User: The target is the phosphoribosylformylglycinamidine synthase subunit PurS from Deferribacterales.

Target sequence: MKAIVTVKLKDVVLDPQGQAVLGSLSKLGYDFVKDVRVGKVIEIEFDKVRKYDDKIKELTEKLLVNPIIEEYTINYVSEK

Starting minibinder: SARRRAYRLMFRLAGRFYEEAKRNGTVSIPSVNRALREMRDFLQGEGFSVLEQNAFLDEFPIASVIAMRQGIADN

Predicted starting complex, target first:
């Protein structure tokens, strides 16, 4: 079974990676681009156990996401 | 070297997050944005390529979250 964790900065948090990309795009002539924001996708493969959704959420909040500055979603994929 | 200076700044900013988290139980968004601007401005001022800047900026959130969580725990 797989969990797909999508992590994004909260809208009010500065994104220097996105700003660096945006600056390069402007220099390359892509001035129509208004903003770039960079996030990450973390794929977790695991054996299905009791309360796996609670456990995956717990490890995500402990290790993968800073809840002060980030938001996340988790989508589960069953592979048969 | 510029890399050594970038790491020194990263640890200094993480330390600021630790102290604020220890004092207040959290770190404010304005404090986070100030630190991110300092890191961005330093990396741009040193002339790192976009790819090099992004490599450091991948590391800084890790140091930051560790420092914030430890400060919260010590609150």
């Amino acid at each position: 079974m797989k969990a797909i964790v999508t992590v994004k900065l909260k809208d009010v948090v500065l994104d220097p990676q996105g700003q660096a990309v945006l600056g390069s795009l402007s220099k390359l002539g892509y001035d129509f681009v208004k903003d770039v924001r960079v996030g990450k996708v973390i794929e977790i493969e695991f054996d299905k156990v009791r309360k796996y959704d609670d456990k995956i959420k717990e490890l995500t909040e402990k290790l993968l996401v800073n809840p002060i500055i980030e938001e996340y979603t988790i989508n589960y994929v069953s592979e048969k | 070297s510029a890399r050594r200076r970038a790491y020194r700044l990263m640890f200094r900013l993480a330390g600021r997050f630790y102290e604020e988290a220890k004092r207040n139980g959290t770190v404010s968004i304005p404090s986070v944005n100030r630190a991110l601007r300092e890191m961005r401005d330093f990396l741009q001022g040193e002339g790192f390529s976009v790819l090099e800047q992004n490599a450091f900026l991948d590391e800084f959130p890790i140091a930051s979250v560790i420092a914030m969580r430890q400060g919260i725990a010590d609150n």

All structures and binding effects here are computed, not measured.

The binder's L57, in helix 3, rests against the target's P16 and Q17. What does L57→H do?

Advisor: It is predicted to be harmful, leaving no reliable pose. Histidine is probably too polar for this packing site.

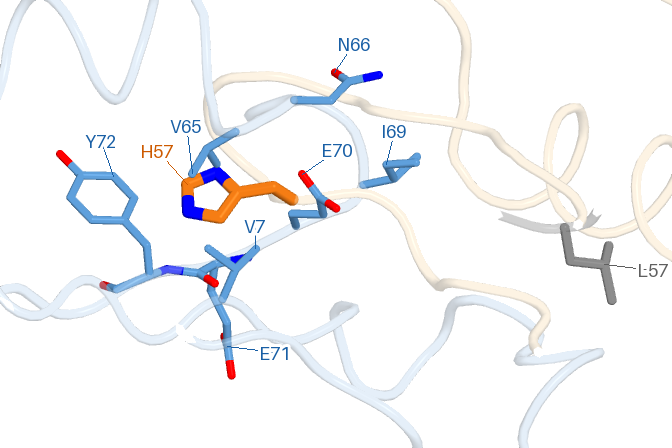
L57→H overlaid on the earlier pose, with target residues including V65, N66 and I69 (old side chain gray, new orange, target blue). Here and below, any dashes link polar atoms that lie close in one sampled model; the discussion ignores those that don't recur across predictions.

User: In helix 2, L36 touches the target's L14 and P16. What about L36→V?

Advisor: This design is predicted to bind worse, and its placement becomes uncertain. Valine is shorter and branches beside the backbone, which may suit neither the contact nor the helix.

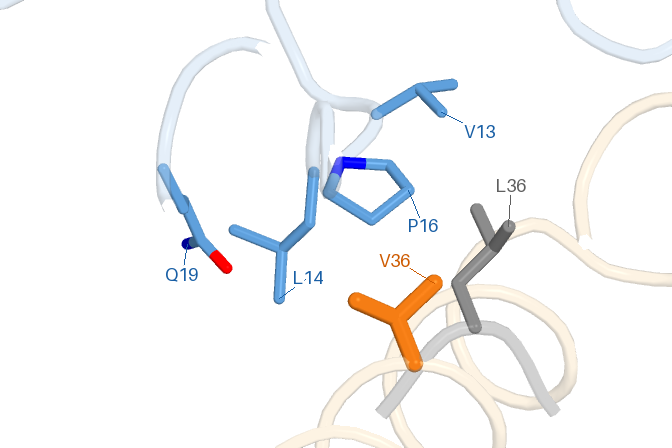
L36→V with target V13, L14, P16 and Q19.

User: R40, also in helix 2, contacts the target's P16 and hydrogen-bonds to its Q19. And R40→H?

Advisor: The swap is predicted to be harmless. Histidine keeps P16 but loses the hydrogen bond, which therefore seems dispensable.

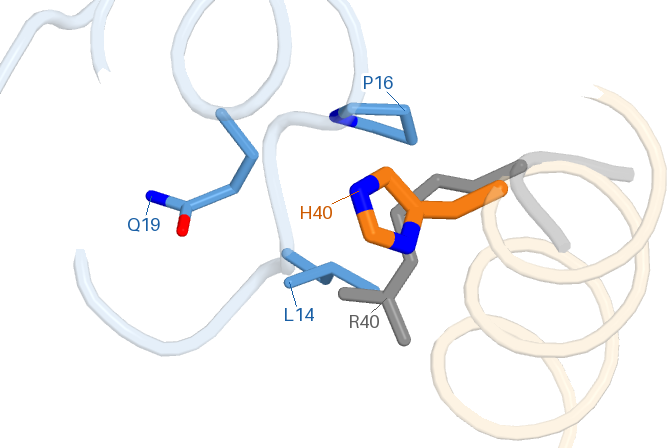
R40→H with target L14, P16 and Q19.

User: How does Q53→N fare, where helix 3 just grazes the target's A20?

Advisor: Predicted binding hardly changes. The shorter asparagine makes no lasting contact, but there was little to lose.

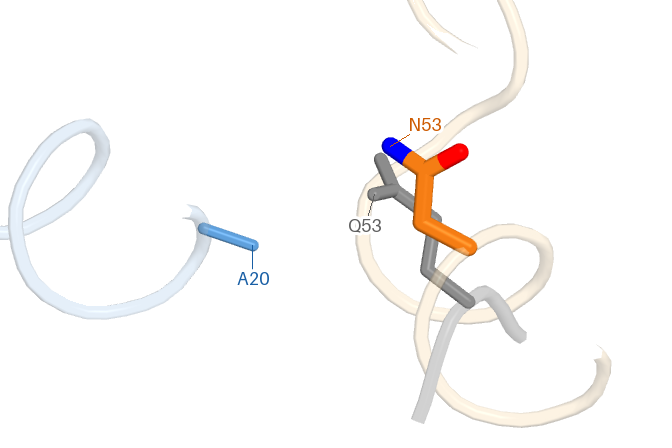
Q53→N with target A20.

User: What if L36→Y replaces the leucine lying on the target's L14 and P16?

Advisor: That is predicted to be harmless. Tyrosine keeps both contacts and adds the target's V13, while the binder's R40 shifts its packing from P16 to Q19. There seems to be room for a ring, but no reward, and the template keeps leucine.

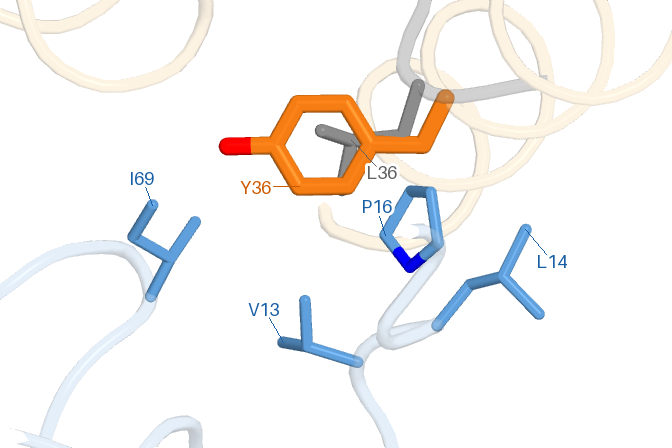
L36→Y with target V13, L14, P16 and I69.

User: N54, in helix 3, lies against the target's Q17 and hydrogen-bonds to it through the binder's backbone. What does N54→D do?

Advisor: It is predicted to bind about as well. Aspartate only brushes Q17, so asparagine's contacts may contribute little.

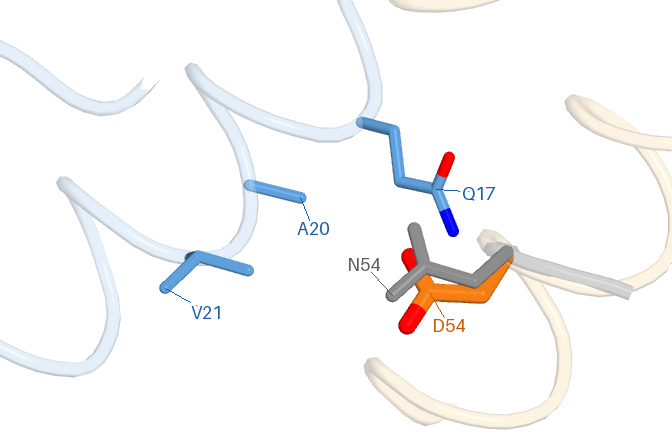
N54→D with target Q17, A20 and V21.

User: In helix 2, N33 hydrogen-bonds to the backbone of the target's V12 and L14 and touches V13 and L14, while L36 covers L14 and P16. What about N33→G/L36→Y?

Advisor: The pair is predicted to be harmful, with no dependable pose. L36→Y alone is tolerated, which points to glycine. It has no side chain to make those hydrogen bonds and may loosen the helix.

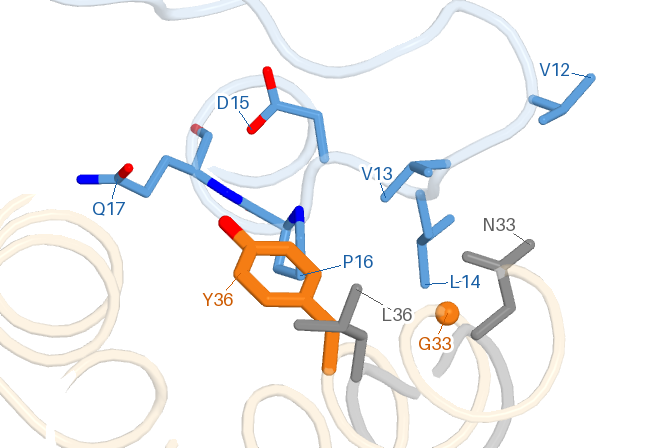
N33→G/L36→Y overlaid on the earlier pose, with target V12 through Q17.

User: The binder's loop residue V27 skims the target's I68, and R37 in helix 2 leans on the target's L14. And V27→M/R37→M?

Advisor: Worse binding is predicted, and the pose is unclear. Either swap could be responsible.

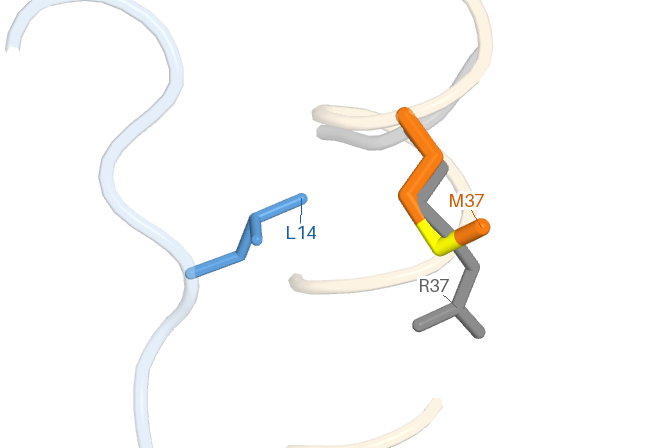
R37→M, one swap of the pair, with target L14.

User: What about R37→Y alone, at that same contact with the target's L14?

Advisor: It is predicted to be harmful, again without a trustworthy pose. Arginine's flexible stem or its charge may matter, though the contacts don't settle which.

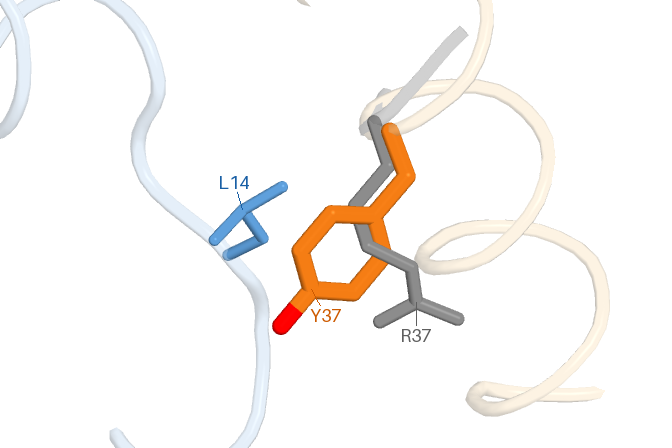
R37→Y with target L14.

User: The binder's V65, in helix 3, sits against the target's N66. What does V65→D do?

Advisor: This design is predicted to bind far better and becomes the template. Aspartate keeps the contact and adds a hydrogen bond to N66, although the binder's I29 loses the target's V13. A carboxylate probably suits the neighboring amide better than a nonpolar group does.

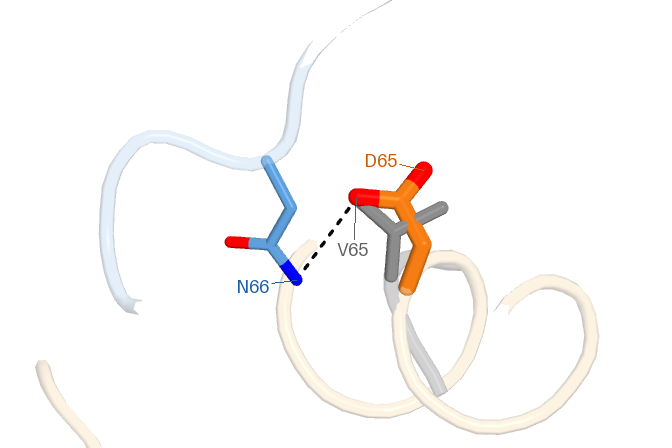
V65→D with target N66.

User: On this template, how does L36→F fare over the target's L14 and P16?

Advisor: The swap is predicted to be harmless and is not kept. Like tyrosine, phenylalanine adds the target's V13. The binder's R40 loses packing with P16 and its V50 with A20, perhaps offsetting the gain.

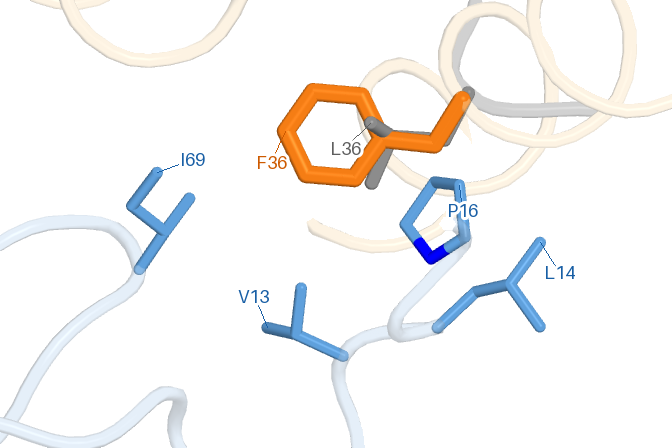
L36→F with target V13, L14, P16 and I69.

User: And L36→I, at the same spot?

Advisor: It is predicted to bind worse. Isoleucine still touches the target's L14 and P16, so those contacts don't explain it. Both isoleucine and valine branch at the first side-chain carbon, unlike leucine and the tolerated rings, suggesting that this shape fits poorly.

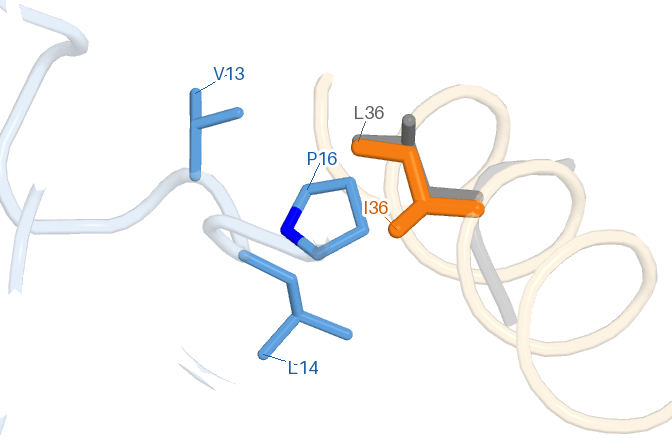
L36→I with target V13, L14 and P16.

User: R69, in helix 3, hydrogen-bonds to the backbone of the target's E61, K62 and V65. What about R69→F?

Advisor: The prediction is that it is harmful. Phenylalanine finds no stable contact, and the binder's M68 loses the target's I68. Arginine likely anchors this end by donating hydrogen bonds to backbone carbonyls, which phenylalanine cannot do.

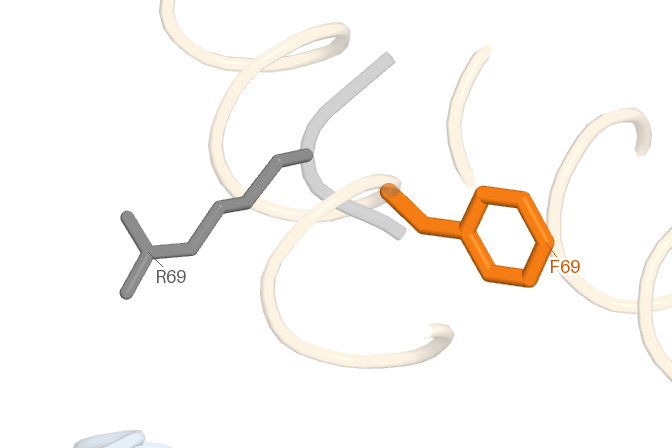
R69→F with the old binder overlaid on the new pose and no target residue near enough to draw.

User: N54 contacts the target's Q17, and L57 its P16 and Q17. What does N54→L/L57→F do?

Advisor: Together they are predicted to be helpful, and both enter the template. Leucine retains the packing and backbone hydrogen bond with Q17 and reaches the target's V21, while phenylalanine covers P16 and Q17. More nonpolar contact may explain the gain, but neither swap can be credited alone.

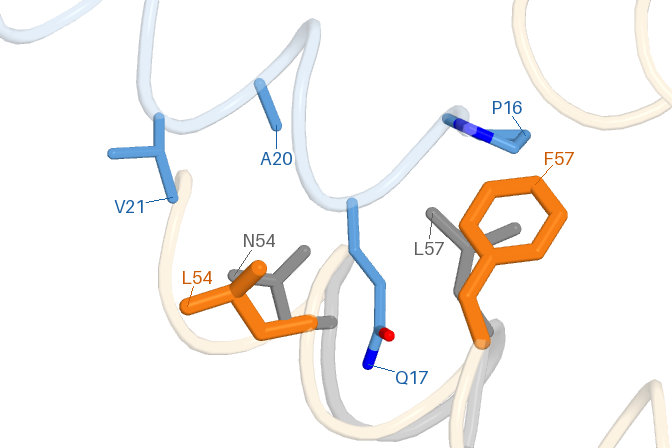
N54→L/L57→F with target P16, Q17, A20 and V21.

User: With L54 now on the target's Q17 and V21, what about L54→Y?

Advisor: Predicted binding stays about level, so leucine remains. Tyrosine extends to the target's V38, but the binder's Q53 slips off A20. This position appears permissive.

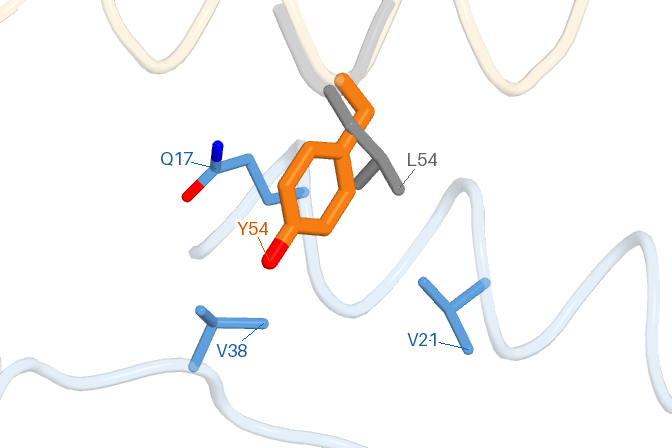
L54→Y with target Q17, V21 and V38.

User: And F57→M, where the ring lies on the target's P16 and Q17?

Advisor: That design is predicted to bind worse, although methionine touches both residues. A flat, nonpolar ring may fit against proline better than a flexible chain or the more polar histidine.

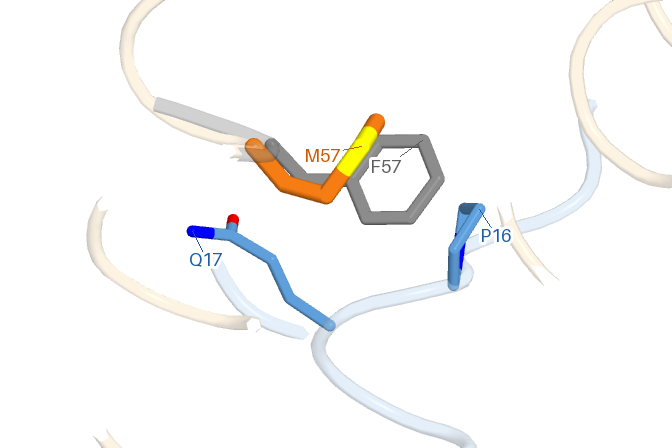
F57→M with target P16 and Q17.

User: P61, in helix 3, has no consistent target contact. How does P61→Y fare?

Advisor: It is predicted to be very helpful and joins the template. Tyrosine reaches the target's L9 and I69, plausibly covering unused hydrophobic surface, and removing proline may also steady the helix. The gain comes even though the binder's D65 loses its hydrogen bond to the target's N66, and R69 its bond to K62.

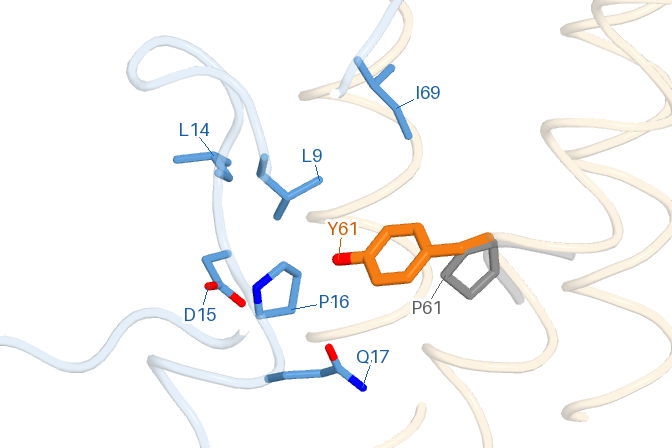
P61→Y with target residues including L9, P16 and I69.

User: The binder's M68, in helix 3, rests on the target's I68. What does M68→I do?

Advisor: The swap is predicted to be harmful. Isoleucine only grazes the target's N66 and I68, and the binder's Y61 loses the target's I69. Methionine's longer reach is probably needed.

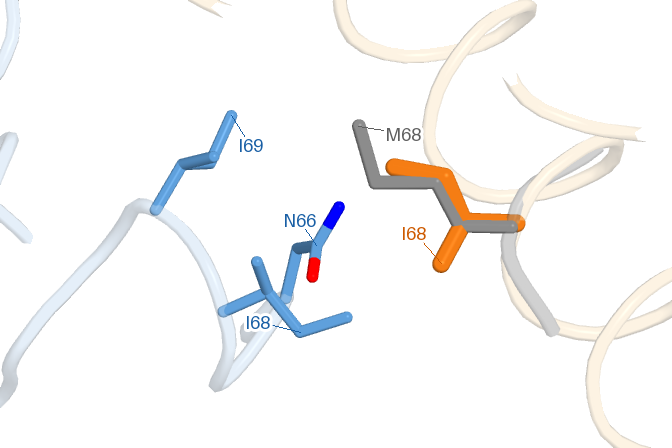
M68→I with target N66, I68 and I69.

User: Which design is best overall, and what does this target want?

Advisor: The best carries N54→L/L57→F/P61→Y/V65→D. It has a confidently modelled interface and is predicted to bind far better than the start.

Final sequence: SARRRAYRLMFRLAGRFYEEAKRNGTVSIPSVNRALREMRDFLQGEGFSVLEQLAFFDEFYIASDIAMRQGIADN

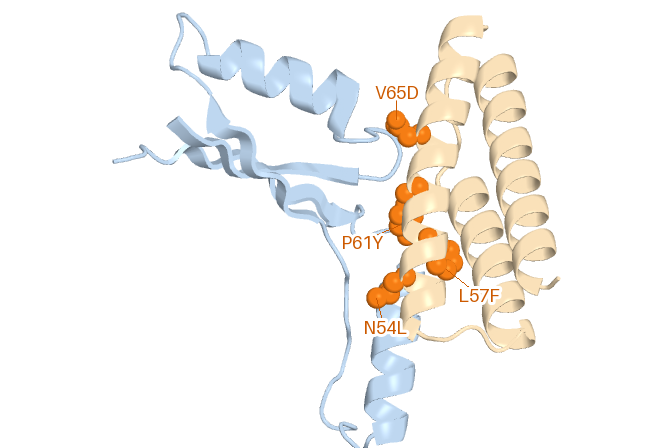
The final complex, with the target pale blue, the binder pale orange and changed side chains as orange spheres.

In the binder's helix 2, the predictions favor N33 for hydrogen bonds to the backbone of the target's V12 and L14, arginine at 37 beside L14, and leucine or an aromatic ring at 36 over L14 and P16.

In helix 3, they favor phenylalanine at 57 on the target's P16 and Q17, paired with leucine or tyrosine at 54, and tyrosine at 61 against the target's L9 and I69. Further along, they prefer aspartate at 65 beside the target's N66, a long methionine at 68 on its I68, and arginine at 69 for hydrogen bonds to its backbone. Binder positions 40 and 53 each tolerate the one swap tried.

The predictions disfavor valine or isoleucine at 36, tyrosine at 37, histidine or methionine at 57, proline at 61, isoleucine at 68, phenylalanine at 69 and probably glycine at 33.